# Nanobody variants against the UPF0235 protein DvMF_0151

The target is the UPF0235 protein DvMF_0151 from Nitratidesulfovibrio.

Target sequence: MGLPDSARPEWAAPAGEGQWAVLVRAVPGARKSACEGTADGRLKVRLAAPAVDNKANKALEEFVASALGMRRNRVRLVSGHTSRLKKLIVESDVEPSWGLLGTCGK

Starting nanobody, numbered sequentially along the chain: EVQLVESGGGVVQPGGSLRLSCAASGFPFSTYVMYWYRQAAGIERELIATIDAGGDTNYVDSVKGRFTISRDNSENTMYLQMNSLRAEDTGLYYCARLRRRYGAELYWGQGTLVTVSS

Predicted structure:
Amino acid sequence: MGLPDSARPEWAAPAGEGQWAVLVRAVPGARKSACEGTADGRLKVRLAAPAVDNKANKALEEFVASALGMRRNRVRLVSGHTSRLKKLIVESDVEPSWGLLGTCGK
Amino acid sequence: EVQLVESGGGVVQPGGSLRLSCAASGFPFSTYVMYWYRQAAGIERELIATIDAGGDTNYVDSVKGRFTISRDNSENTMYLQMNSLRAEDTGLYYCARLRRRYGAELYWGQGTLVTVSS
């Protein structure tokens, strides 16, 4: 670890070499995208995207990548494409600064 | 060099079963998240299942309960057990892993064809 931030949040975990899982509860149709903290072991994310599943999913990947300071293609939705309960894989050789997702959009 | 070779595809009746294999070489297989994708004619490849280095599995809703992804790290092989097959499962099935060197692109196998027909 070694980061000055708090311990790794319960919604983030290693998934493989340079790969990190992020558990999300997503709420599409918001006016502005924002992270709303932890709810039931998941990062709650409101999305400024239509409630059409494929657009909301792409918006989530982009929002998380942007919040972590990464290119869009480093974040991939792997579960929950038609569900509010989603799982992302984040590619990074260094553990991401998870605090950036605790307050994103606020 | 990284190689992914799918096998086990074939023709099966609806309700039938197939087991796909993905033989991996040229990288430390056990440390990677591995992916199964499929592609029906005229459609983009779609993710269907993943298995992470620790063995956690994920599935898209259309295959949940019917397909099982697994891995054997001693054989550098990933599997997809497909049960209760339906016509809409017809397509080319690809295994993939992350291509870390050039961002988050995926390395793909050649694909194995699954045809579900009555």

All structures and effects on binding described here are computed rather than measured.

## Variant 1: N58W

Tryptophan replaces Asn58, a CDR2 residue that rests against target Ser79 and Lys87 in the starting design. The variant is predicted to bind worse, so the starting design remains the template, the best design so far on which each replacement is made. No reliable binding geometry emerges for the variant. The indole may be too large to fit against these target strands.

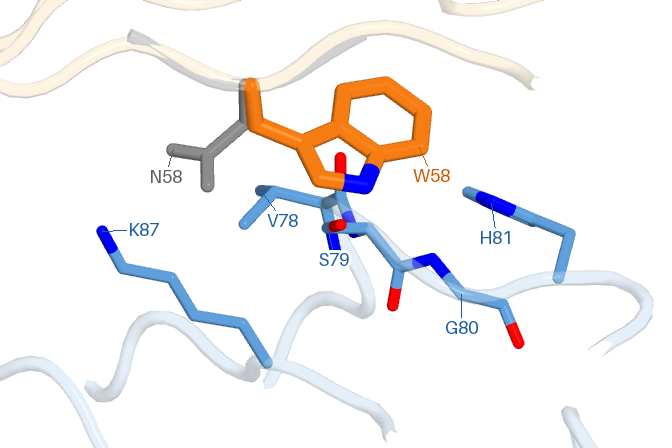
N58W overlaid on the template's pose near target Val78, Ser79, Gly80, His81 and Lys87, with the old side chain in gray, the new one in orange and target residues in blue. Dashes in these pictures mark polar contacts in a single prediction; only those that persist from model to model count as bonds in the text.

## Variant 2: A104G

Ala104 in CDR3, here changed to glycine, touches the target's helical residues Asn73 and Arg74 and hydrogen-bonds through its backbone to target Arg76. The calculation favors the variant, which becomes the template. Gly104 makes backbone hydrogen bonds to target Arg76 and Glu91. Binder Tyr37 also gains a hydrogen bond to Arg76, and the backbone of binder Gly103 gains one to Asn73. Removing the methyl group probably lets the loop settle where its backbone can reach polar partners.

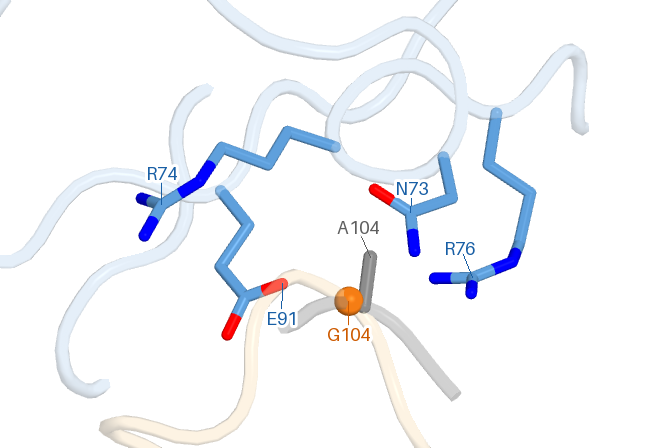
A104G with target Asn73, Arg74, Arg76 and Glu91.

## Variant 3: A53G

This replacement removes the methyl group of CDR2 Ala53, whose backbone hydrogen-bonds to that of target Ala15. The variant scores far below the template and is set aside. Its placement on the target is uncertain. Glycine could make the same bond in principle, so the loss may reflect extra flexibility in a segment that needs to hold its shape.

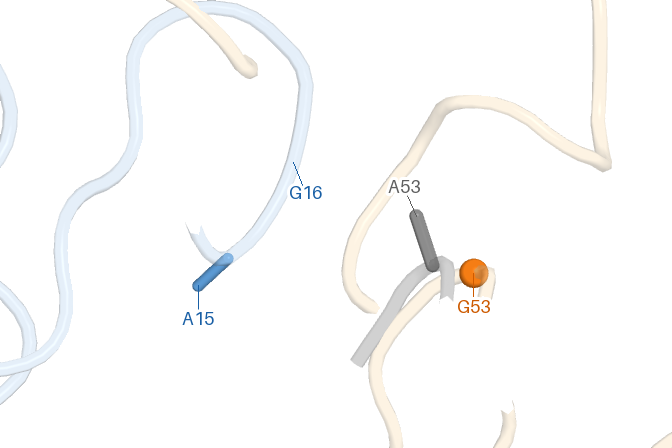
A53G overlaid on the template's pose, with target Ala15 and Gly16.

## Variant 4: N58D

Aspartate replaces binder Asn58, which in this template contacts target Val78, Ser79 and Lys87. Predicted binding is about the same, and the template keeps asparagine. Asp58 retains those contacts and adds a salt bridge to Lys87. Its similar shape likely preserves the fit, while the cost of desolvating a charge may offset the new attraction.

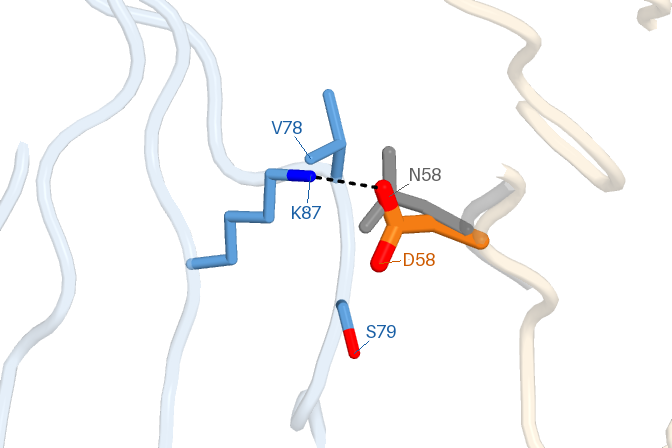
N58D with target Val78, Ser79 and Lys87.

## Variant 5: N58Y

Binder Asn58, lying against target Val78, Ser79 and Lys87, is next changed to tyrosine. This variant is expected to be a much weaker binder and is not retained. The calculation finds no dependable arrangement of the complex. As with tryptophan, an aromatic ring may crowd a site that accommodates a short polar group.

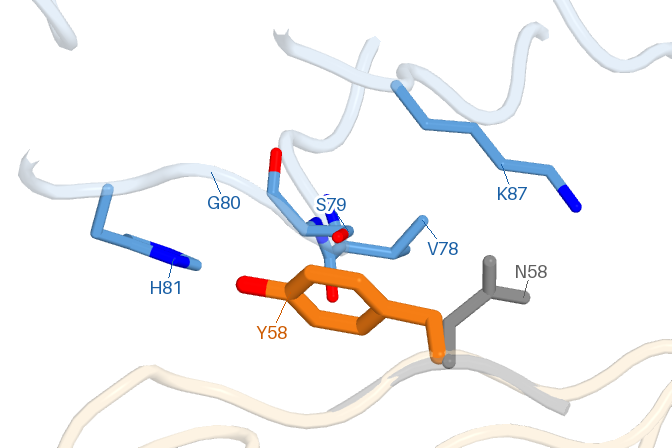
N58Y overlaid on the template's pose, with target Val78, Ser79, Gly80, His81 and Lys87.

## Variant 6: V33Q

Glutamine takes the place of Val33 in CDR1, which sits against the target's strand residues Ala15 and Gln19. The replacement is strongly disfavored by the calculation, and valine stays. The modelled complex is too uncertain to assign new contacts. A longer, polar side chain is plausibly a poor substitute for valine's compact nonpolar surface.

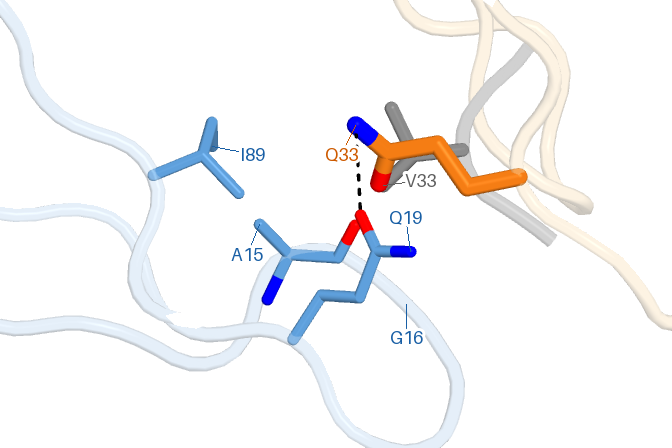
V33Q with target Ala15, Gly16, Gln19 and Ile89.

## Variant 7: N58I

Isoleucine puts a branched hydrocarbon where binder Asn58 meets target Val78, Ser79 and Lys87. The variant is predicted to bind far worse, leaving the template unchanged. No well-defined binding mode results. Isoleucine is much smaller than the aromatic residues tried here, which suggests that branching or lost polarity matters as well as bulk.

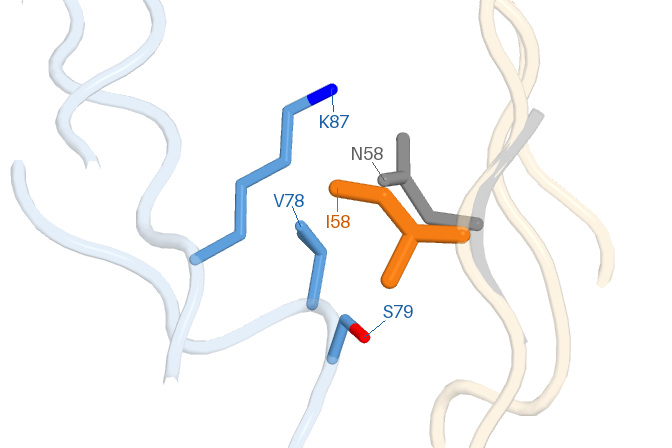
N58I overlaid on the template's pose, with target Val78, Ser79 and Lys87.

## Variant 8: D52F

Asp52 in CDR2, which touches target Ala15, becomes phenylalanine. The result scores far below the template and is dropped. The nanobody cannot be positioned with confidence. One possible reason is that the ring obstructs the close approach needed for the neighboring backbone bond between binder Ala53 and target Ala15.

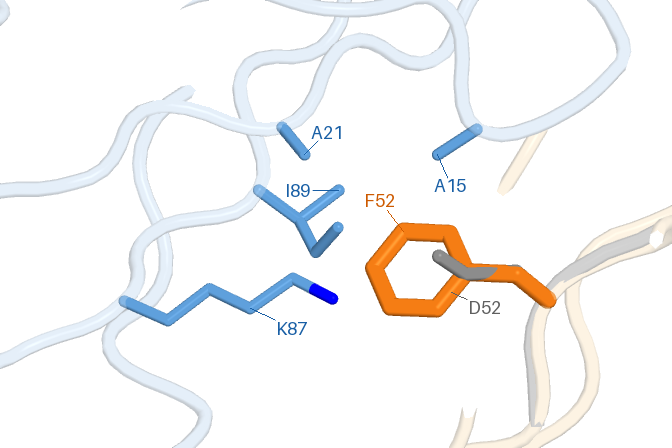
D52F overlaid on the template's pose, with target Ala15, Ala21, Lys87 and Ile89.

## Variant 9: L98F

Phenylalanine replaces Leu98, a CDR3 residue in contact with target Gln19 and Glu91. The variant is expected to be a stronger binder and is carried forward as the template. Phe98 keeps both partners and also reaches target Arg76 and Ile89. The broad, flat ring appears to cover the strand surface more fully than leucine does.

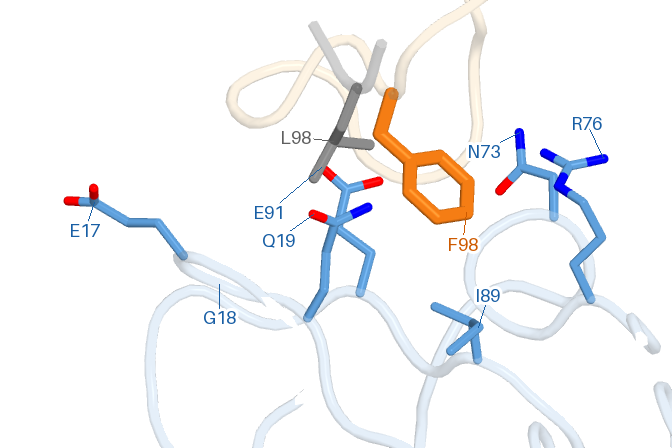
L98F with target Glu17, Gly18, Gln19, Asn73, Arg76, Ile89 and Glu91.

## Variant 10: A53G

Glycine is tried at binder position 53 in the updated template, where Ala53 still pairs with the backbone of target Ala15. The calculation strongly disfavors it, and alanine is kept. Again there is no trustworthy model of the complex. The change in CDR3 evidently does not compensate for what may be a loosened CDR2.

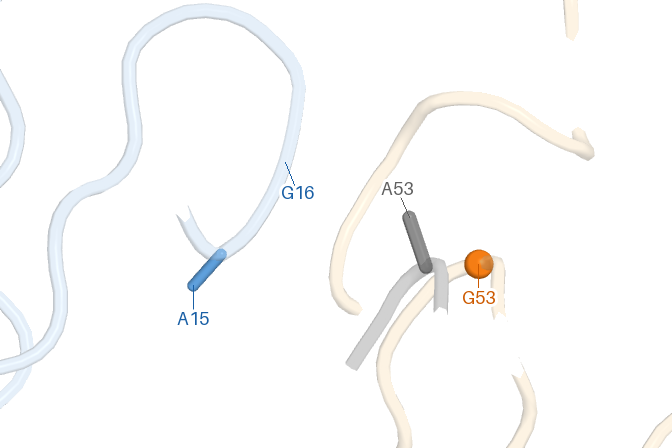
A53G with target Ala15 and Gly16.

## Variant 11: A53F

Binder Ala53, the backbone partner of target Ala15, is enlarged to phenylalanine. This variant is predicted to bind much worse and is discarded. Its orientation on the target remains unresolved. Taken with the glycine variants, this suggests that alanine restrains the backbone while staying small enough to let the two chains meet.

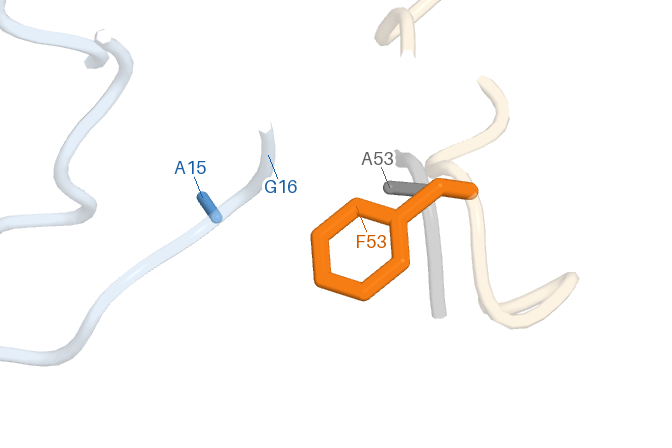
A53F with target Ala15 and Gly16.

## Variant 12: E105G

Glycine replaces Glu105 in CDR3, which only grazes target Asn73. The variant scores above the template and takes its place. Gly105 itself has only marginal contact with target Asn73 and Arg76. Elsewhere, binder Tyr35 comes to rest against Arg76, while binder Val60 loses contact with target His81. The hydrogen bonds from binder Asp61 to the target Thr82 backbone and from binder Gly104 to Arg76 also disappear. These contacts do not readily explain the gain, which may come from loop conformations open to glycine.

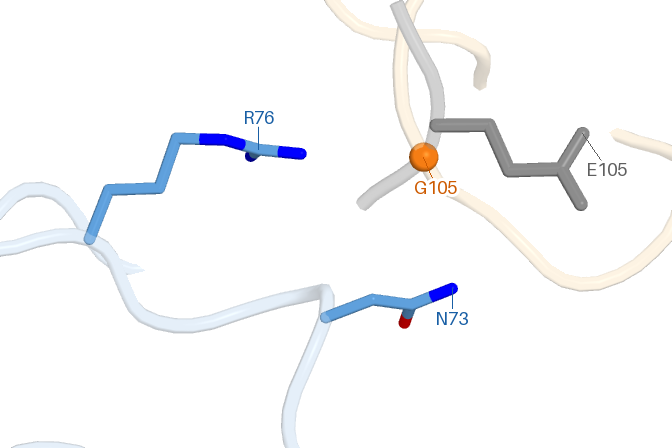
E105G with target Asn73 and Arg76.

## Variant 13: F98L

Binder Phe98, which now lies against target Gln19 and Glu91, is returned to leucine. A weaker binder is expected, so phenylalanine is retained. Leu98 touches target Gly18, Gln19 and Glu91. Binder Tyr35 gains hydrogen bonds to target Gln19 and Arg76, and the binder Gly105 backbone gains one to Glu91, but binder Val33 loses its backbone bond to Gln19. The ring is thus preferred in both templates, perhaps because its fit matters more than the added polar contacts.

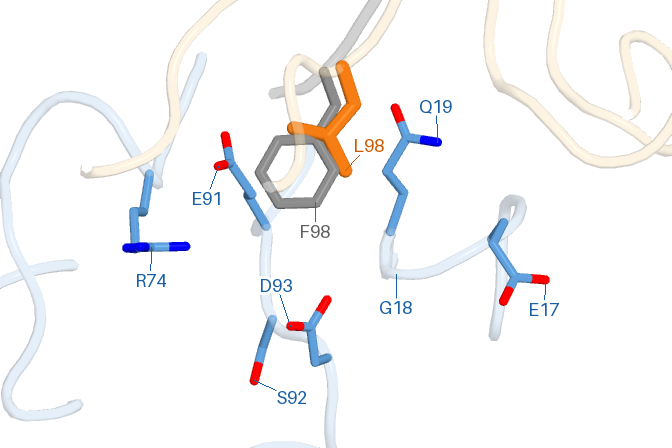
F98L with target Glu17, Gly18, Gln19, Arg74, Glu91, Ser92 and Asp93.

## Variant 14: G105A

A methyl group is added at binder Gly105, which lightly brushes target Asn73 and Arg76. The variant scores far below the template, and glycine stays. Ala105 has no persistent target contact. Binder Tyr35 gains a hydrogen bond to target Gln19, and binder Val60 and Asp61 recover their contacts with target His81 and Thr82, none of which accounts for the drop. Since glycine outranks both alanine and glutamate, backbone freedom is a plausible explanation.

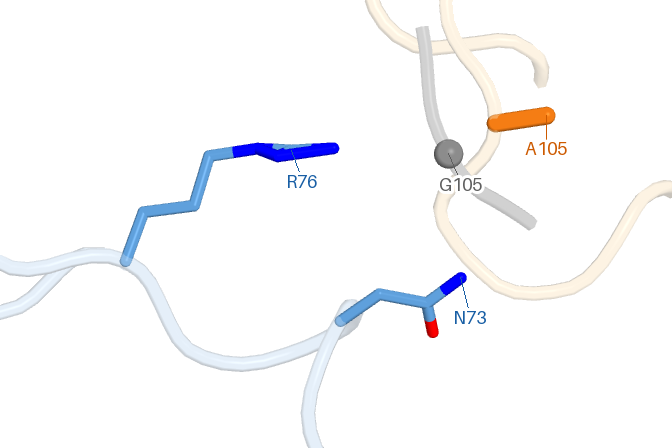
G105A with target Asn73 and Arg76.

## Variant 15: V33T

Threonine replaces binder Val33, which contacts target Ala15 and Gln19 and, in this template, hydrogen-bonds to Gln19 through its backbone. Predicted binding is far worse, and the replacement is not kept. The variant has no reliably modelled interface. Threonine nearly matches valine in shape but carries a hydroxyl in place of a methyl, which points to a need for nonpolar character here.

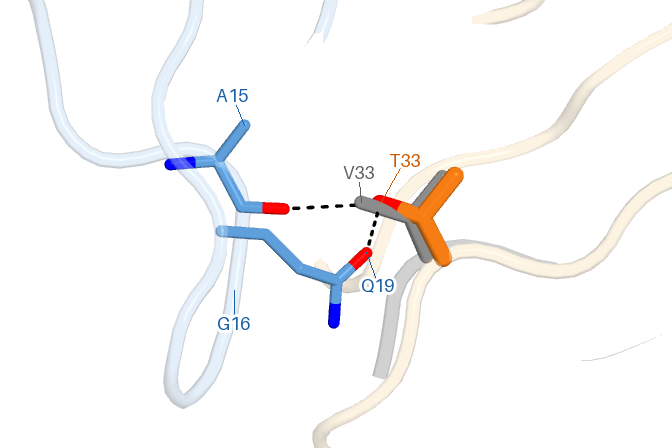
V33T with target Ala15, Gly16 and Gln19.

## Variant 16: V33R

Binder Val33, with the same contacts to target Ala15 and Gln19, is changed to arginine. The variant is heavily disfavored by the calculation, and the template stands. No convincing complex is obtained. A long, charged side chain probably suits this close contact poorly, in keeping with the glutamine and threonine results.

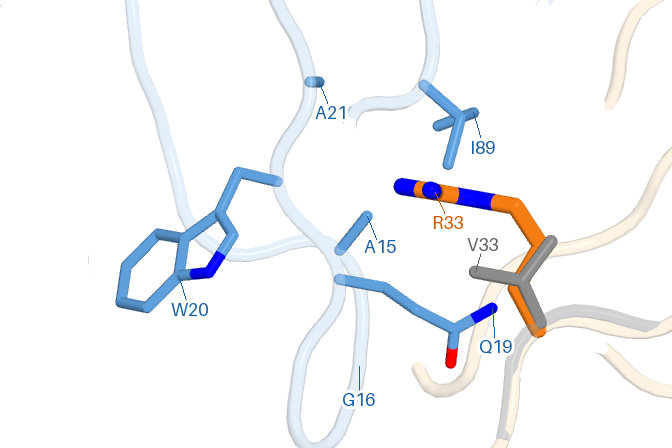
V33R overlaid on the template's pose, with target Ala15, Gly16, Gln19, Trp20, Ala21 and Ile89.

## Variant 17: N58D

Aspartate is tried at binder position 58 with Phe98 and Gly105 now present. Asn58 still touches target Val78, Ser79 and Lys87. The variant is predicted to bind better and becomes the template. Asp58 keeps these contacts, forms a salt bridge with Lys87 and hydrogen-bonds to Ser79. That hydrogen bond is absent in variant 4, where the same replacement is neutral, so the intervening CDR3 changes may position the carboxylate more favorably.

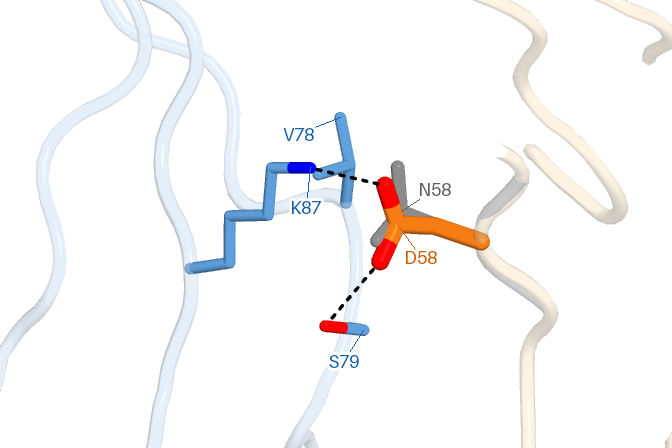
N58D with target Val78, Ser79 and Lys87.

## Combined replacements: N58D, L98F, A104G and E105G

Variant 17 is the best design of the series. It scores far above the starting design, and its interface is predicted with confidence.

Final sequence: EVQLVESGGGVVQPGGSLRLSCAASGFPFSTYVMYWYRQAAGIERELIATIDAGGDTDYVDSVKGRFTISRDNSENTMYLQMNSLRAEDTGLYYCARFRRRYGGGLYWGQGTLVTVSS

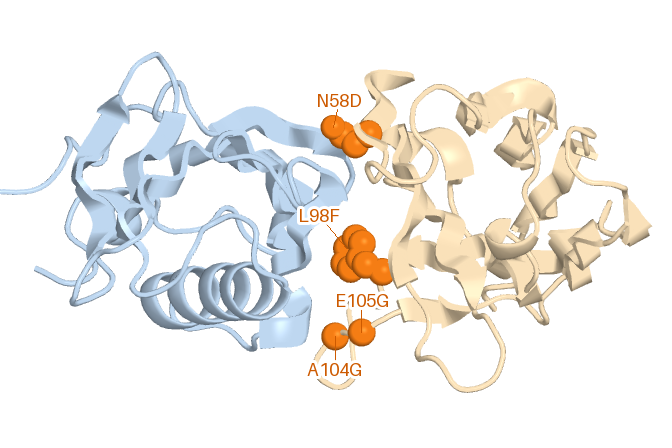
The whole final complex, with the target in pale blue, the binder in pale orange and the side chains that differ from the start as orange spheres.

The predictions favor a binder whose backbone lies close to the target segment from Ala15 to Gln19. Binder Thr31, Val33 and Ala53 make backbone hydrogen bonds to target Glu17, Gln19 and Ala15, respectively. The preferred side chains here are compact: nonpolar valine at 33, aspartate over phenylalanine at 52, and alanine at 53. Binder Leu47 and Thr50 cover target Val78, and position 58 calls for a short polar residue, with aspartate pairing with target Ser79 and Lys87 in the final design.

In CDR3, the calculation prefers phenylalanine at 98, against target Gln19 and Glu91, and glycines at 104 and 105. Binder Tyr35, Tyr37 and Leu106 surround target Arg76, and binder Arg100 forms salt bridges with target Glu17 and Asp93, although no variant tests these binder positions.

The predictions argue against polar or long side chains at binder position 33, a bulky ring at 52 or 53, aromatic or branched hydrophobic residues at 58, and alanine or glutamate at 105. They favor glycine at 104 and 105, where CDR3 seems to need freedom, and strongly disfavor it at 53, where CDR2 pairs with the target backbone.